The target was a FAS1-like dehydratase domain-containing protein from Streptomyces: MAPDAAYTGRLFHSAEPYLATRTDIRAFAEAVRDPNPVYRDPAAARALGYADIIAPPTFVVTVAGMVTRTLLEDPGFGFDTTQAIHHSQRVVPRRPIVAGDQLSTTSVLERLERVGGYHRLTLRSEVRDEDGGDVCTVVTVVLGP

The starting design was a 73-residue minibinder: MNEKAYFIVDVIAEDGKAKSFPIEFEGDDKVYLYVPKKDADEELVEEAAEIAKELFIEEFGDDKFEFKVIFED

Computed backbone of the complex, before any changes:
């Protein structure tokens, strides 16, 4: 079944702020094999002027994914995530995520296109801190049936 | 600090799991795809390479570039 174009332009919001924890940040740094001590050792991060450890720049993809997944897995949308061929992510940080940040995300399906025998989805996510300050923009492109 | 964009390609392996490969654009004419050796399946790398090239063309509007895969361990 084809994805429902009526979802284009619909905003999806995080239900509650995501708390960026040391545990989550360290796990991500290990998964991407980045040994930089600023991602693990608060003293190293404080030496650079941060209040606590910071996340690697692409950590935010997991944060935005909590919201974009709501759209992608919505039965009414009609996209089968298990049949996705590939996706790409463009990550534009405004500042590092610091442990203790409470992050809110708003995502939108900007574009739904038919490309050959597939559909290409373009999703934009804006991640903000609890003061409304910009943290990161993530653009996710998904190709699937 | 200057804002910088980071690019990632996710390709779906035979086990249904996504493998993520970072992309680096150098200047206006070079594309590097970083592949961990443990994930260096020829078919997956070829698929990721095509996506990386498409991302470069979309970002710069130019299909003239050097492309290289960097295997890491």
């Amino acid at each position: 079944m084809a994805p429902d174009a009526a979802y284009t332009g619909r905003l999806f919001h995080s239900a509650e702020p995501y708390l960026a924890t040391r545990t989550d940040i360290r796990a991500f740094a290990e998964a991407v094999r980045d040994p930089n001590p600023v991602y693990r050792d608060p003293a190293a991060a404080r030496a650079l002027g941060y209040a606590d450890i910071i996340a690697p720049p692409t950590f935010v993809v997991t944060v935005a994914g909590m919201v974009t997944r709501t759209l992608l897995e919505d039965p009414g949308f009609g996209f089968d995530t298990t049949q996705a061929i590939h996706h790409s992510q463009r990550v534009v940080p405004r500042r590092p995520i610091v442990a203790g940040d409470q992050l809110s995300t708003t995502s939108v399906l900007e574009r739904l296109e038919r490309v050959g025998g597939y559909h290409r989805l373009t999703l934009r996510s804006e991640v903000r801190d609890e003061d409304g300050g910009d943290v990161c923009t993530v653009v996710t492109v998904v190709l699937g049936p | 600090m200057n804002e910088k964009a980071y690019f990632i390609v996710d390709v779906i392996a035979e086990d249904g799991k996504a493998k993520s490969f970072p992309i680096e654009f150098e200047g206006d004419d070079k594309v590097y795809l970083y592949v961990p050796k443990k994930d260096a399946d020829e078919e997956l790398v070829e698929e990721a390479a095509e996506i990386a090239k498409e991302l470069f063309i979309e970002e710069f509007g130019d299909d003239k570039f050097e492309f290289k895969v960097i295997f890491e361990d």

The binder's first strand paired with target strand H86–P93 through backbone hydrogen bonds, its side chains reaching target P57 and T58. A binder helix lay against the same target strand, and loop residue K38 sat near the like charge of target R33. All structures and outcomes here were computed, and none was tested by experiment.

## Mutant 1: E59F

Binder E59, on the helix, formed a salt bridge with target R90. The model said E59F weakened the interface. No reliable pose emerged; losing the charge pair was the likely cost.

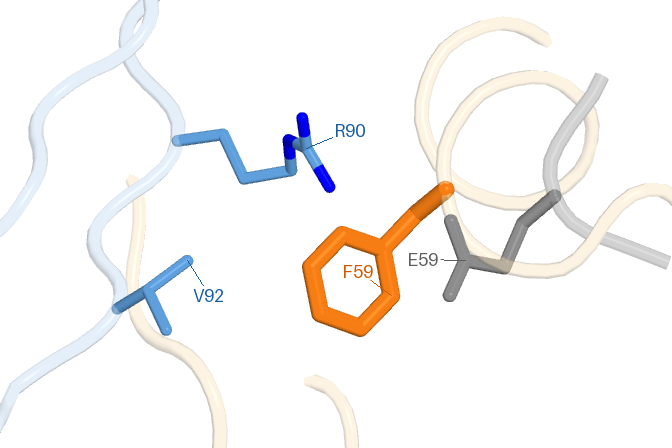
E59F beside target R90 and V92, with the old side chain gray, the new one orange and target residues blue. In every panel, a dashed line is a polar contact in that particular model; the description keeps to bonds found in a majority of the models.

## Mutant 2: A5V/Y6K/D10N/E59I

Binder A5 and E59 contacted target R90, Y6 lay on target P57 and P93, and D10 paired with target H87. The mutant was predicted to be less able to bind. Its placement was uncertain, perhaps from losing both the ring and the salt bridge.

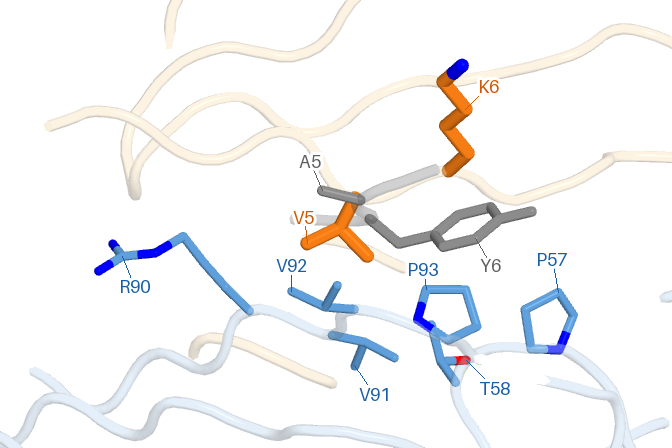
Y6K and A5V near target P57, R90 and P93.

## Mutant 3: M1S/F7Y

Binder M1 had no lasting contact, while F7 rested on target R90. The computed effect was improved binding, making this the baseline. Y7 kept the packing and hydrogen-bonded to R90, plausibly through its added hydroxyl. S1 stayed free, and binder D73 gained a backbone hydrogen bond to target R33.

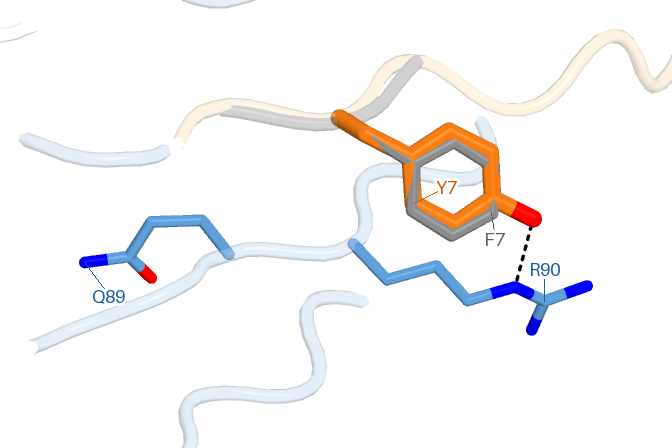
F7Y beside target Q89 and R90.

## Mutant 4: N2I/V11Y

Binder N2 had no stable partner, and V11 grazed target H86. With N2I/V11Y in place, predicted binding fell sharply. No dependable pose remained, and the sparse original contacts did not explain why.

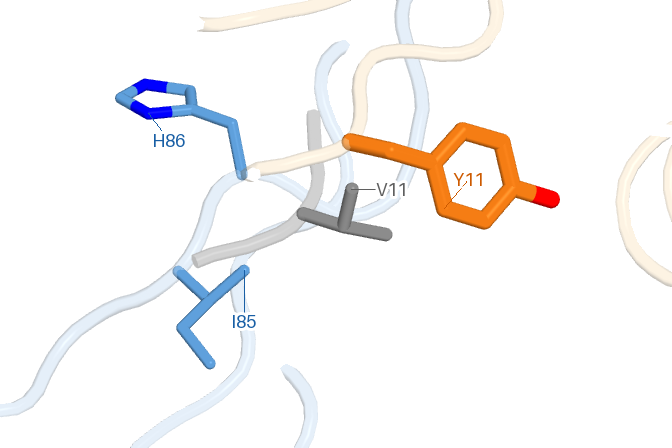
V11Y beside target I85 and H86.

## Mutant 5: I8D/D10Y/K38S/I51L

Binder I8 packed against target T58 and Q89, D10 and I51 met target H87 and H86 respectively, and K38 brushed target R33. Relative to the baseline, the mutant was predicted to bind far worse. It could not be placed reliably; burying a charge at position 8 was one possible cause.

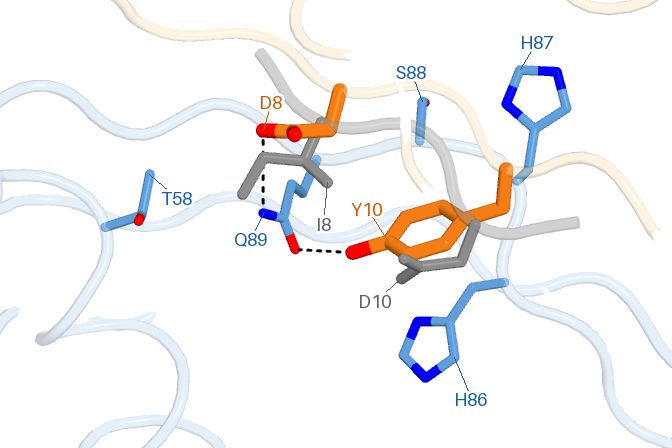
D10Y and I8D near target T58, H87 and Q89.

## Mutant 6: I8L

Besides its packing, binder I8 shared a backbone hydrogen bond with target Q89. Tighter binding was computed for I8L, which became the baseline. Leucine kept that bond and the contact with target T58, suggesting a better fit of shape.

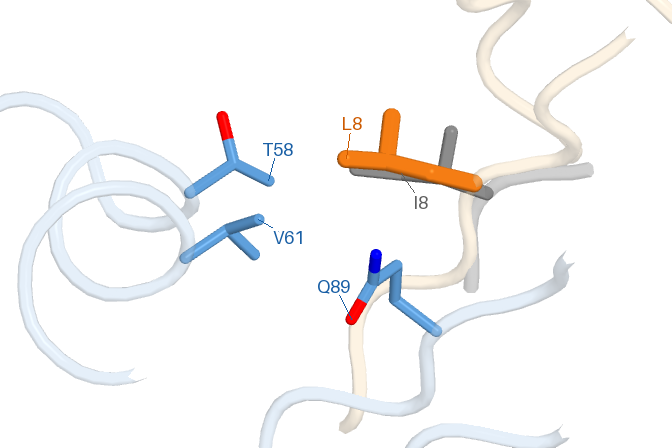
I8L among target T58, V61 and Q89.

## Mutant 7: A5V/K38E/E72R

Binder A5 touched target R90; K38 and E72 had no steady partners. The model said these mutations strengthened the interface, and all were kept. V5 stayed on R90, E38 formed a salt bridge with target R33, and R72 lay against R33 while hydrogen-bonding to target V32's backbone. Engaging this second patch probably helped.

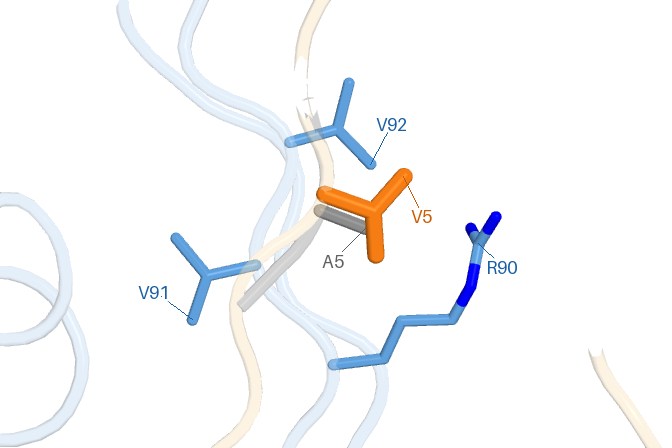
A5V beside target R90, V91 and V92.

## Mutant 8: E3D/E59D/R72E

Binder E3 and E59 formed salt bridges with target R94 and R90, and R72 held target V32 and R33. The mutant was expected to bind less well. D59 kept its bridge, but D3 disengaged and E72 only skimmed the surface, so those two seemed likelier causes.

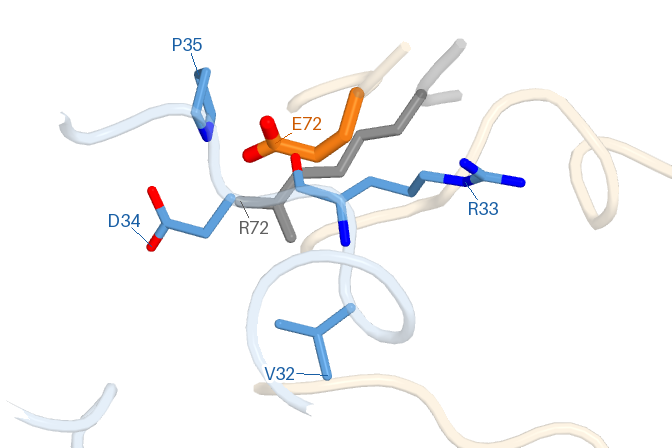
R72E near target V32, R33 and D34.

## Mutant 9: V5I/P22I

Binder V5 rested on target R90, and P22, in the second strand, on target V32. The modelled effect was improved binding, giving a new baseline. Both contacts persisted, I22 also reached target T58, and binder R72 gained a salt bridge with target D34. These gains apparently outweighed losses that included binder E3's bridge.

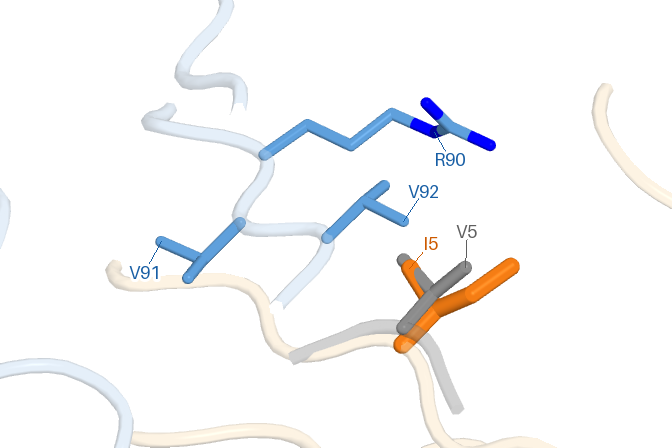
V5I beside target R90, V91 and V92.

## Mutant 10: I22T/R72K

Binder I22 touched target V32 and T58, while R72 spanned target V32–D34. With I22T/R72K in place, predicted binding fell. T22 hardly reached T58, and K72 held only D34, salt bridge included. Either loss of contact could have been responsible.

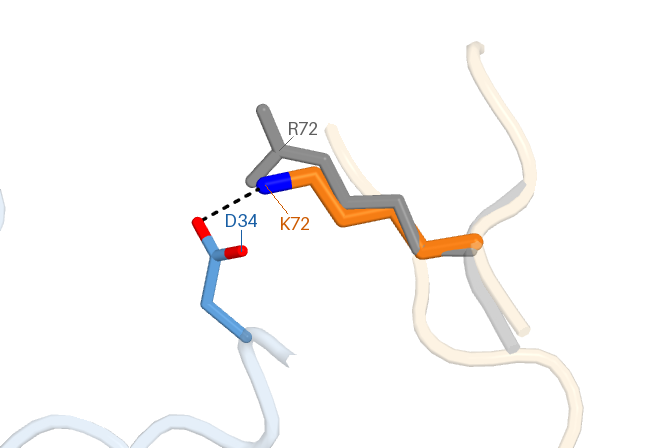
R72K beside target D34, with the old binder laid onto the new pose.

## Mutant 11: L8R/V9L/E38Q/E59Y

Binder L8 and V9 met target Q89 and S88; E38 and E59 paired with target R33 and R90. Against the baseline, this mutant was expected to bind much worse. R8 reached target V61, L9 made little contact, Q38 hydrogen-bonded to R33, and Y59 lay on R90. Giving up both salt bridges probably contributed.

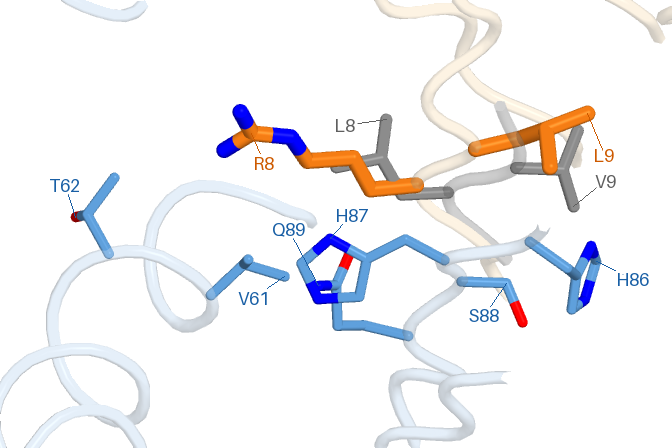
L8R and V9L near target V61, S88 and Q89.

## Mutant 12: Y7K/E38D/D73N

Binder Y7 held target R90, while E38 and D73 engaged target R33. Much weaker binding was computed. There was no trustworthy pose, though lysine beside R90 might have been repelled.

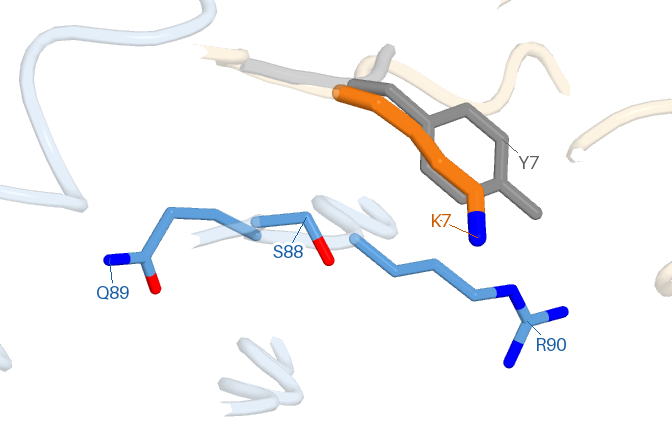
Y7K near target S88, Q89 and R90.

## Mutant 13: D10N/I12P/S20Q/P36L

Binder D10 paired with target H87, I12 touched target I85, S20 had no steady partner, and P36 grazed target R33. The model said the interface strengthened, and this became the baseline. N10 added a hydrogen bond to target H86's backbone, and L36 packed against R33. Either could explain the gain, since P12 and Q20 made no lasting contact.

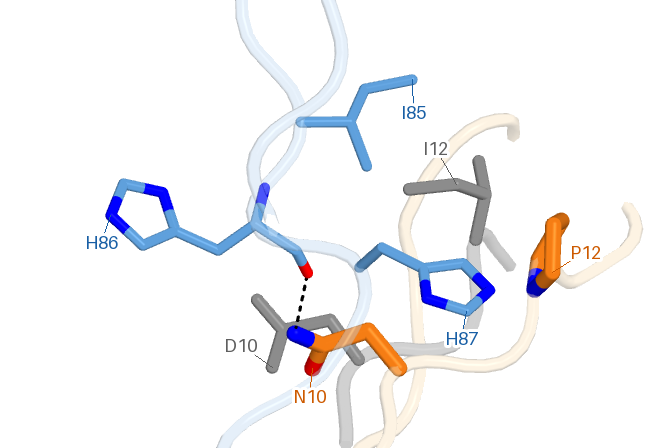
D10N and I12P beside target I85, H86 and H87.

## Mutant 14: K4M/Y7L/L8K

Binder K4 brushed target P93, Y7 held target R90, and L8 sat against target T58 and V61. The mutant was predicted to be far less able to bind. Its pose was unresolved; removing the tyrosine and putting charge against V61 were both plausible causes.

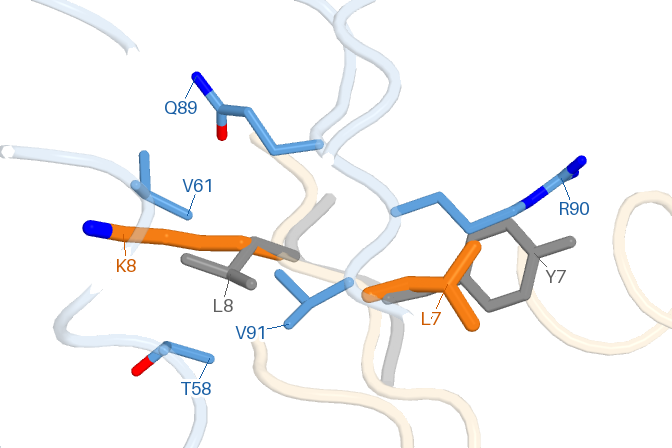
L8K and Y7L near target T58, V61 and R90.

## Mutant 15: Y7Q/N10Q

Binder Y7 and N10 hydrogen-bonded to target R90 and H86, respectively. The computed effect was reduced binding. Q7 still touched R90 and Q10 still paired with target H87, but both side-chain hydrogen bonds vanished, suggesting that geometry mattered beyond polarity.

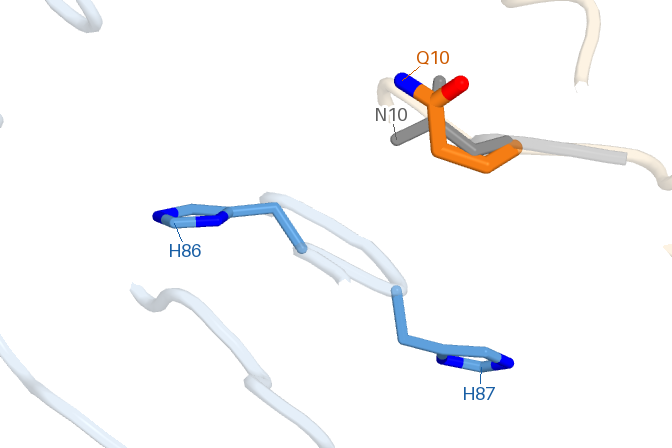
N10Q beside target H86 and H87.

## Mutant 16: L8I/E38V

Binder L8 contacted target T58 and V61, and E38 paired with target R33. With L8I/E38V in place, modelled binding fell steeply. I8 missed V61, V38 disengaged, and binder L36 also left R33, suggesting a wider loosening of that patch.

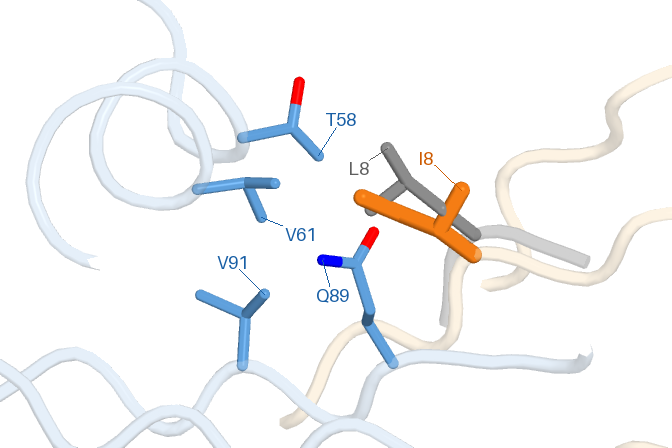
L8I among target T58, V61 and Q89.

## Mutant 17: N2E/K4M/Y6V/R72H

Binder N2 was free and K4 grazed target P93; Y6 covered target P57, T58 and P93, and R72 spanned target V32–D34. Relative to the baseline, predicted binding was far worse. M4 reached P57 and P93, but apparently could not compensate for V6 keeping only its backbone bond and H72 making scant contact.

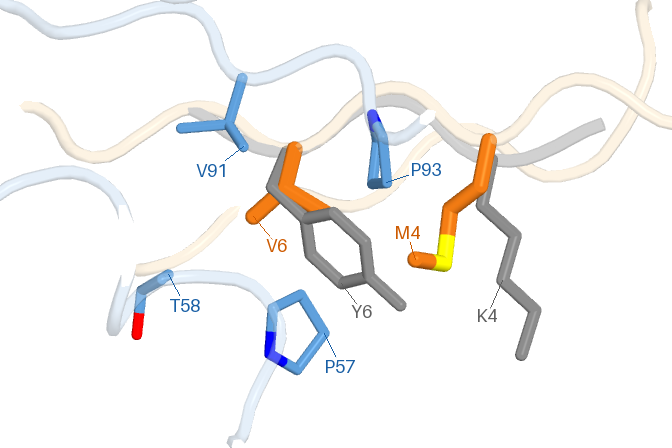
Y6V and K4M near target P57, T58 and P93.

## Mutant 18: Y6L/L36W

Binder Y6 covered target P57, T58 and P93, and L36 lay on target R33. Far weaker binding was computed. L6 packed only against P57, while W36 covered target V32 and R33 and binder R72 lost packing there. The missing ring or crowding by tryptophan could each have contributed.

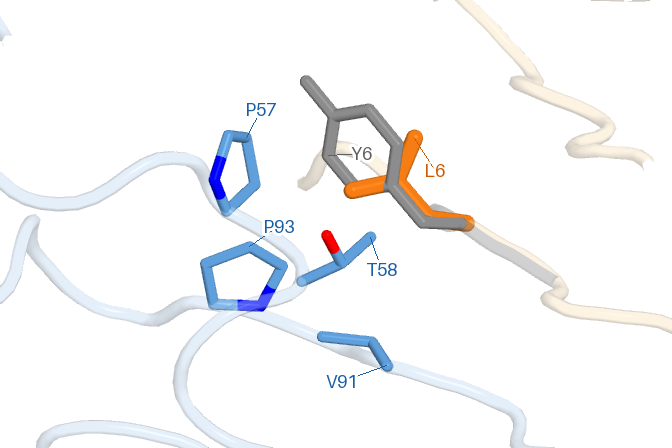
Y6L near target P57, T58 and P93.

## What the predictions favored

Mutant 13 was the best design, predicted to bind far better than the start: SNEKIYYLVNVPAEDGKAKQFIIEFEGDDKVYLYVLKEDADEELVEEAAEIAKELFIEEFGDDKFEFKVIFRD

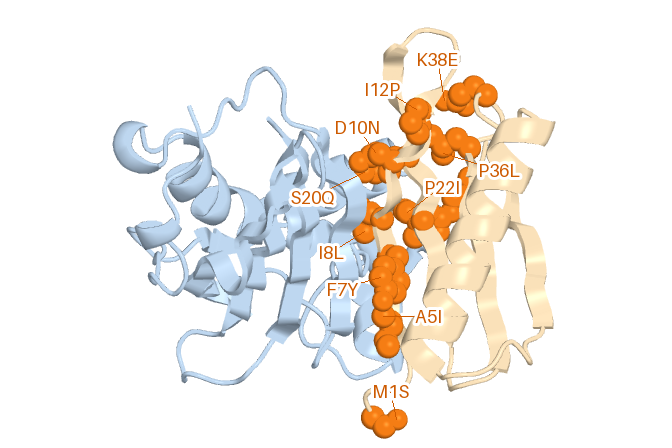
The final complex, with the target pale blue, the binder pale orange and side chains differing from the start as orange spheres.

The predictions favored a binder strand paired with target H87, Q89 and V91. Along it, they preferred tyrosine at 6 over target P57 and P93, tyrosine at 7 against target R90, leucine at 8 toward target T58 and V61, and asparagine at 10 reaching target H86's backbone. Around it, they favored acids at 38 and 59 facing target R33 and R90, arginine at 72 across target V32–D34, and aliphatic side chains at 5, 22 and 36.

They disfavored charges at binder positions 6–8, removing either tyrosine ring, neutralizing either acid, and replacing R72. Most of these preferences came from combined mutations; only I8L and E59F were tested alone.